# Antibody Fv variants against a phage tail protein

The target is a phage tail protein from Lactobacillales, or possibly one domain of it. The site spans helices and neighboring strands and loops, with hydrophobic side chains among many charged ones.

Target sequence: MDMPVVIAERLVKSAGFTWLDEVYRGAIPKEQVTDTTSTTAAITEYVSEPAGDANATFKRWSIGVEVQVYYKASVDFSIQDAEIALAKLFKADGWSVDQSKPHTTDPGTNQVSKVFYFDKIINLKEAK

Starting Fv: VH: QITLKESGPTLVKPTQTLTLTCTVSGFSVAYPDVHWIRQPPGKALEWLGVIDYEGDKTYNAAFMSRLTITKDNSKNQVVLTMNNMDPVDTATYYCAREQFYSYPLDYWGQGTLVTVSS VL: DIQMTQSPSSLSASVGDRVTITCKASQDIDDFLAWYQQKPGKAPKLLIYDAKTRRTGVPDRFSGSGYGTDFTFTISSLQPEDIATYFCQQEDDYPFTFGQGTKLEIK

Structure prediction before any mutation:
Amino acid sequence: MDMPVVIAERLVKSAGFTWLDEVYRGAIPKEQVTDTTSTTAAITEYVSEPAGDANATFKRWSIGVEVQVYYKASVDFSIQDAEIALAKLFKADGWSVDQSKPHTTDPGTNQVSKVFYFDKIINLKEAK
Amino acid sequence: QITLKESGPTLVKPTQTLTLTCTVSGFSVAYPDVHWIRQPPGKALEWLGVIDYEGDKTYNAAFMSRLTITKDNSKNQVVLTMNNMDPVDTATYYCAREQFYSYPLDYWGQGTLVTVSS
Amino acid sequence: DIQMTQSPSSLSASVGDRVTITCKASQDIDDFLAWYQQKPGKAPKLLIYDAKTRRTGVPDRFSGSGYGTDFTFTISSLQPEDIATYFCQQEDDYPFTFGQGTKLEIK
């Protein structure tokens, strides 16, 4: 089973969003603070734990990721439509939107950012 | 909007090779697993096989000697090839996606009826 | 292969009736079982997965229960649009296998 951030990164990249320039797993690199011409997503894990029945046997795992989007300074697309599409992408893959945080502005770069928390229960069964 | 659509010949002669293409929209075949299932007229569904998101295949042992599943991520297509068709292989053929690690087959194509007859 | 035995093979009921369909696996499949609705000329539609979890958008009159080998699918109050064939499927092991279906008719 891949790490939750790898699963989520693969999902986001599979959508091919034209408004999203880069996707990173983990903390935003320092060079991202200075790149205001790109819209960037950072994906971090916030839960990875057994799910379902009592500890005699568990066959499911709970995963959760934080997806933070930093918008380029001169946005030329609908931020609301982009965020609806991102949330729908995760919803269609069986994730729940645990939290949708309000927009904030990074005082260092003046970029607008958005944070989503998504969670999902996955099956541990190996079919091969 | 997530869709899958099967395309290919609807009439095949015995001994010929069937090639069906599953074209998907609303998701990339690089992400979820894609399965092939068939339904002979008036009978239960039969699972044929799967190609996973990494391109690894698992086939039903009953068909594996004549079955090949491939995919092309750039065209968003999964291809079923079945050799040496016989009238008993007459069925509606479906492609379906397995949502990544979570669900059984959550989206199915409409299916294509393939008749094997001389 | 895991055999799925579904009963009854056909069922006739009135609008508003409670309908029950059963599915039995030839070995323990925990709760790795799905229920599908298939209307004539259409592809199967997933209703229930993990034995009892309704897919988003599925009406709450549809429910599932069971664990291990014995599973039940219930329509609490039959509606005219529920005319279809219903299938169970196990996802515990390859090859995935399906019940033969229950054809539901409204009289």

All structures and binding changes here are computed predictions, not experimental observations. Binder residues are marked HC (heavy chain) or LC (light chain), and unmarked residues are the target's. Numbering is sequential along each chain.

Each variant is made from and compared with the template, the best design so far.

## HC Y31P, HC Y53A and LC F96Y

Provided these mutations are present, the binder's hold is predicted to loosen. In the template, HC Y31 in CDR-H1 lies against R10, L11, S14 and D93 and hydrogen-bonds to D93. HC Y53 in CDR-H2 meets R10 and hydrogen-bonds to D2. Proline and alanine lack the ring and hydroxyl for these roles, while LC F96 has no stable contact to lose. The variant cannot be placed reliably, so its own contacts are unknown.

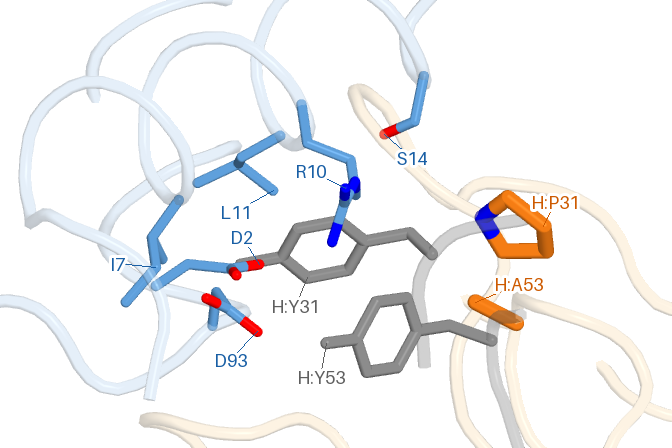
HC Y31P and HC Y53A overlaid on the template pose near D2, R10 and D93, with old side chains gray, new ones orange and target residues blue. Here and below, any dashes link polar atoms that lie close in one sampled model; the description keeps to bonds found in a majority of the models.

## HC Y31D and HC D52W

Carrying this pair, the binder is expected to bind worse than the template. Aspartate may be repelled by D93, and tryptophan adds bulk where HC D52 only grazes K128. The modelled pose is too uncertain to confirm either explanation.

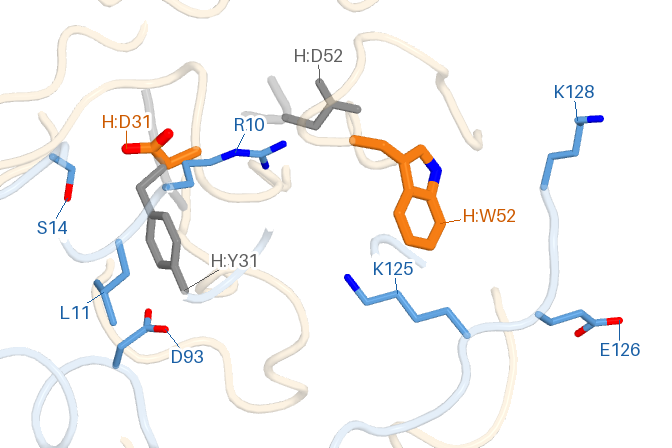
HC Y31D and HC D52W with R10, D93 and K128.

## HC P32N, HC Y103G and LC F32Y

With these mutations, the modelled binder appears to bind less tightly. Only LC F32 has steady contacts beforehand, with K59, R60 and N123, and no dependable pose emerges afterward. Removing a proline and adding a glycine could make the heavy-chain loops too flexible.

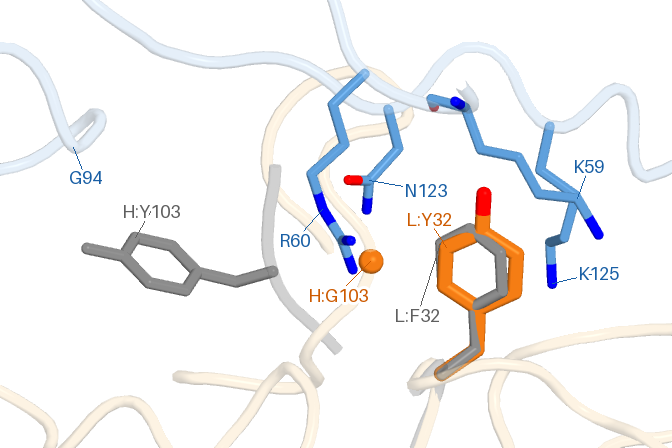
LC F32Y and HC Y103G overlaid on the template pose near K59, R60 and N123.

## HC Y31I and HC S102K

Once both are present, the predicted hold weakens. Isoleucine cannot reproduce tyrosine's hydrogen bond to D93. HC S102 in CDR-H3 hydrogen-bonds to K120, where an incoming lysine might be repelled, though the new geometry is unresolved.

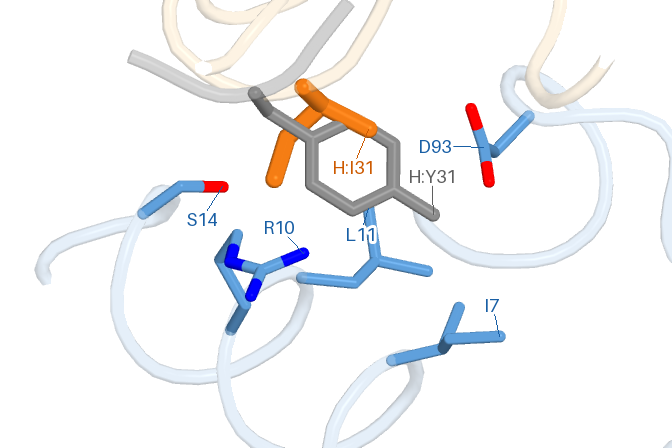
HC Y31I with R10, L11, S14 and D93.

## HC Y31V, HC Y103N and HC D106E

Carrying these three, the binder is predicted to fall below the template. Valine probably covers less of the helix than tyrosine. The two CDR-H3 positions have no stable target contact beforehand, but without a reliable pose, indirect effects remain possible.

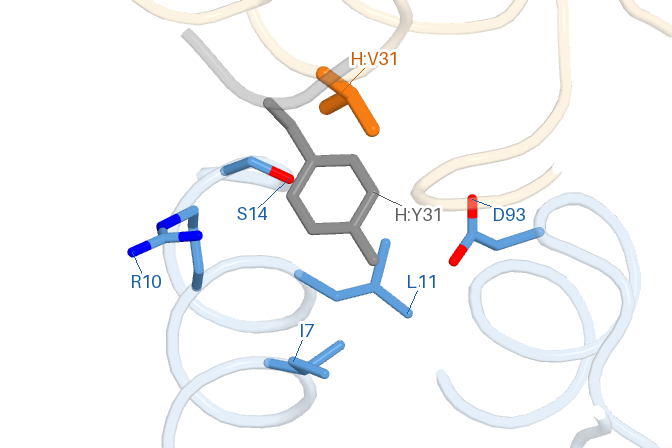
HC Y31V beside R10, L11 and D93.

## HC Y31A and LC D92G

With this pair, computed binding is weaker. Alanine strips away the ring lying on the helix, while glycine replaces a CDR-L3 residue with no steady partner. Lost packing is a plausible cause, although the variant's placement is uncertain.

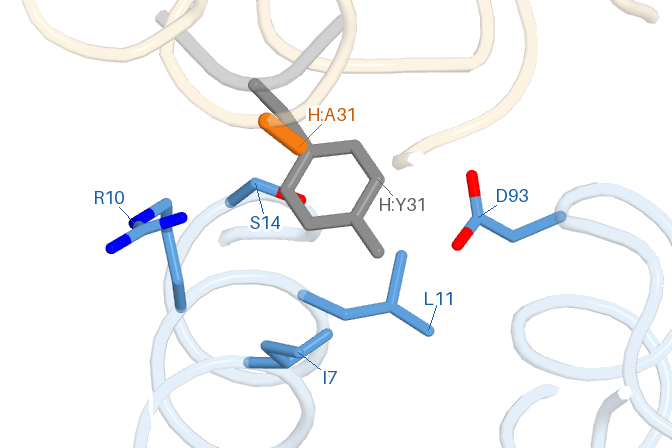
HC Y31A beside L11, S14 and D93.

## HC F100M, LC D50R and LC E91R

With all three in place, the hold is expected to loosen. HC F100 rests against I7, LC D50 forms a salt bridge with R60, and LC E91 has no persistent contact. The new contacts are undetermined, but two acid-to-arginine swaps probably suit this basic region poorly.

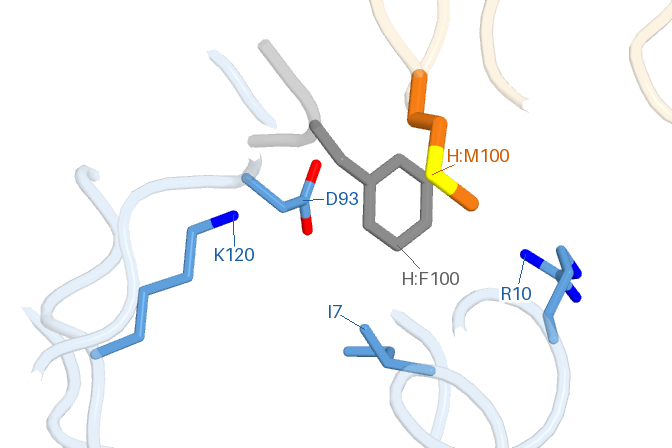
HC F100M with I7, R10, D93 and K120.

## HC Y31K and LC D50R

Carrying both, the binder has worse predicted binding than the template. In the old pose, lysine would sit near R10 and arginine would face R60. Repulsion at either could explain why the model settles on no clear arrangement.

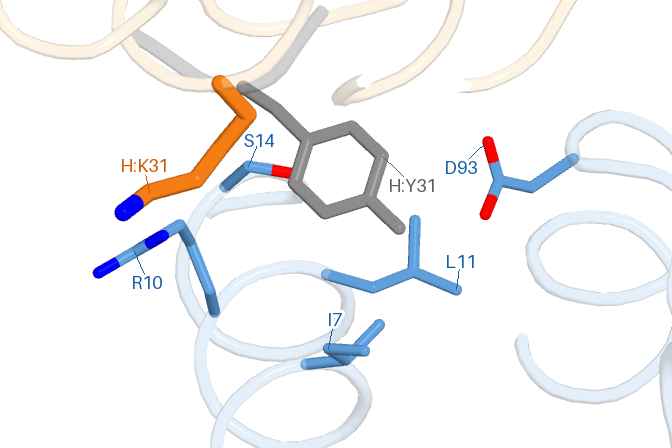
HC Y31K overlaid on the template pose near R10 and D93.

## HC Y31I, HC Y53F and HC D106T

With this set, the modelled binder appears to hold less tightly. Phenylalanine keeps the ring that meets R10, but the hydroxyls that bond to D2 and D93 both disappear. HC D106 has no steady partner in the template, and an uncertain pose leaves the cause open.

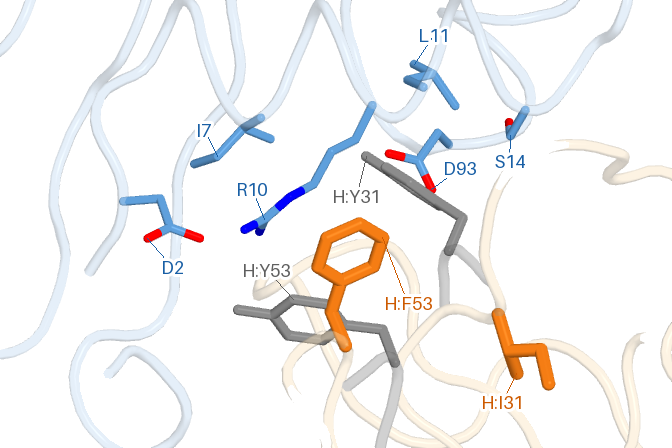
HC Y31I and HC Y53F with D2, R10 and D93.

## HC D52P, HC Y53R and HC Y103M

Provided these are present, the predicted hold slackens. Arginine replaces a ring lying against the positively charged R10, and proline may distort CDR-H2. Methionine removes no established contact. These suggestions rest on the template, since the variant has no trustworthy pose.

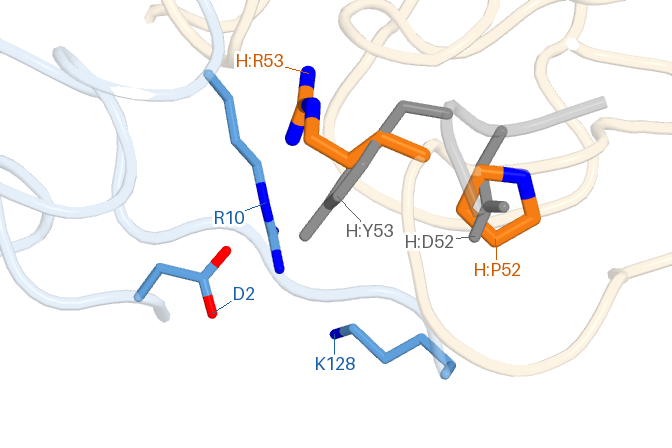
HC Y53R and HC D52P with D2, R10 and K128.

## HC Y31V, HC Y53Q and HC Y103K

Carrying these mutations, the binder is expected to bind worse. Both tyrosines touching R10 are removed, which may cost packing, though the new interface is unresolved. The starting Fv remains the template.

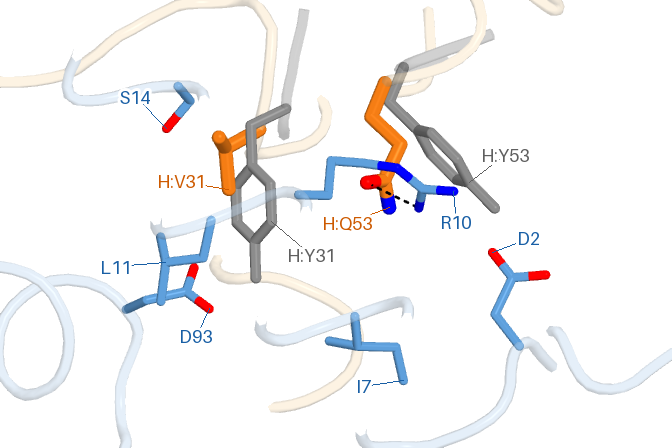
HC Y31V and HC Y53Q with D2, R10 and S14.

## HC S28L, HC D52Y and HC S102Q

With these three, the modelled binder appears to bind far more tightly, and it becomes the template. HC L28 keeps the contact with S14 and adds a backbone-to-backbone hydrogen bond. HC Y52 lies against K128, which aspartate only grazed, and bonds to its backbone. HC Q102 gives up hydrogen bonds to K120 and N123 and merely brushes I122 and N123.

The pose also shifts. HC Y31 leaves L11 and D93, reaches K13 and makes a backbone hydrogen bond to R10, while HC D33 gains a salt bridge with R10. A better fit along this helix may underlie the gain, but no single mutation can be credited.

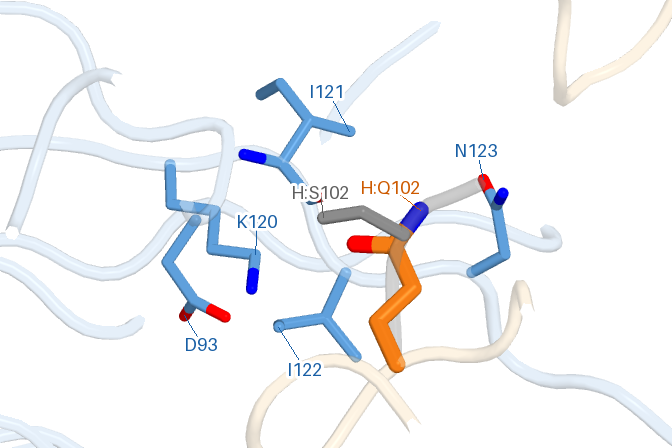
HC S102Q with K120, I122 and N123.

## HC Q99M and LC E91G

Once this pair is added, the hold is predicted to tighten, and both mutations carry forward. In the shifted template, HC Q99 hydrogen-bonds to the D93 backbone and LC E91 forms a salt bridge with K125. Methionine stays against D93 without the bond, and glycine hardly reaches K125.

LC D31 replaces LC D50 as a hydrogen-bond partner of N123. HC Y52 loses its bond to K128, and LC D30 leaves K59. These changes are mostly losses and do not explain the improvement.

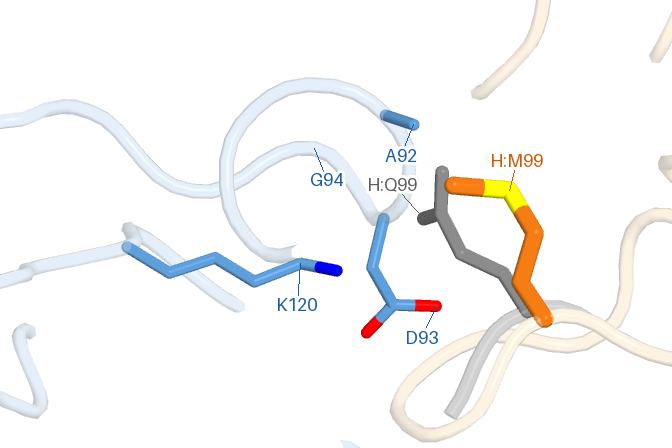
HC Q99M with A92, D93 and G94.

## HC E98W and HC F100S

Carrying these two, the binder is predicted to bind far worse than the template, which stays unchanged. By now HC F100 sits among R10, L11, S14 and D93, the patch first occupied by HC Y31. Serine instead hydrogen-bonds to K120, and tryptophan, at a position with no steady contact before, only skims R10.

The pose shifts, HC M99 moves from D93 onto R10, L11 and S14, and the HC D33 salt bridge breaks. Losing the phenyl ring is a likely cause, though tryptophan's bulk may contribute.

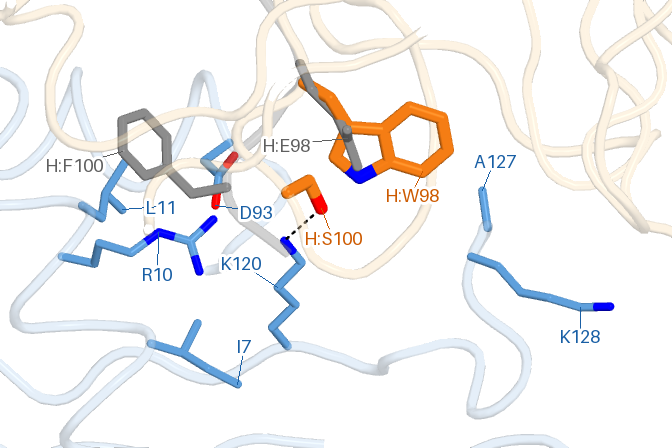
HC F100S and HC E98W with R10, L11, D93 and K120.

## HC L28F, LC D31E and LC F32Y

With these mutations, computed binding is weaker, and the template is kept. HC F28 retains the backbone bond to S14 and adds packing against S14 and G16. LC Y32 meets N123 and K125 as phenylalanine does. LC E31 keeps the R60 salt bridge but loses the hydrogen bond to N123, so the longer acid may fit less well, although its effect is not isolated.

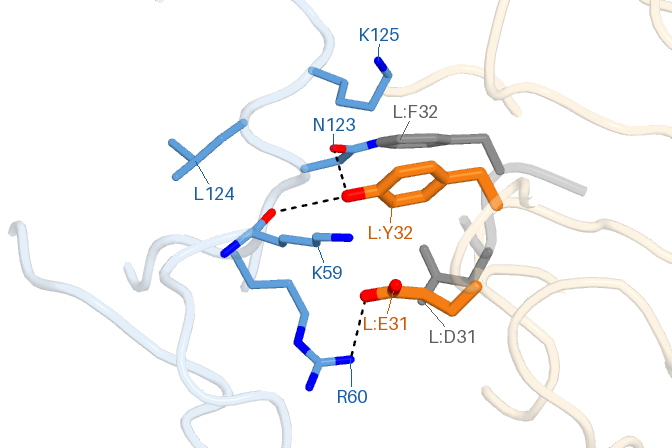
LC F32Y and LC D31E with R60, N123 and K125.

## The resulting design

The best design combines HC S28L, HC D52Y, HC Q99M, HC S102Q and LC E91G. It is predicted to bind far better than the start, with a confidently modelled interface.

Final Fv: VH: QITLKESGPTLVKPTQTLTLTCTVSGFLVAYPDVHWIRQPPGKALEWLGVIYYEGDKTYNAAFMSRLTITKDNSKNQVVLTMNNMDPVDTATYYCAREMFYQYPLDYWGQGTLVTVSS VL: DIQMTQSPSSLSASVGDRVTITCKASQDIDDFLAWYQQKPGKAPKLLIYDAKTRRTGVPDRFSGSGYGTDFTFTISSLQPEDIATYFCQQGDDYPFTFGQGTKLEIK

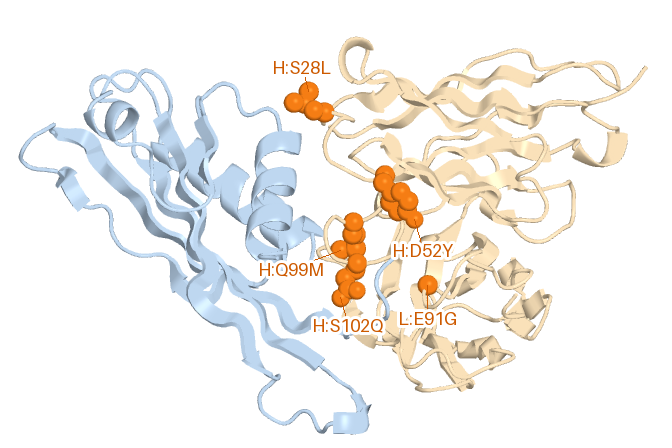
The final complex, with the target pale blue, the binder pale orange and side chains that differ from the start as orange spheres.

## What the predictions favor

The predictions favor an aromatic center in CDR-H3. HC F100 covers R10, L11, S14 and D93, while HC Y101, never mutated, fills a largely hydrophobic patch of P4, I7, I63, W95, K120 and I122. Uncharged HC M99 and HC Q102 flank them, against D93 and K120 respectively.

Around R10, the favored arrangement is two tyrosines, HC Y31 and HC Y53, plus the acid HC D33. Nearby, HC L28 holds S14 through its backbone. On the light chain, the short acid LC D31 links R60 and N123, and the ring of LC F32 covers N123 and K125.

The predictions argue against nonaromatic replacements for HC Y31 or HC F100, against replacing HC Y53, and against positive charges facing R10 or R60. Because every variant combines mutations, each of these preferences is an inference.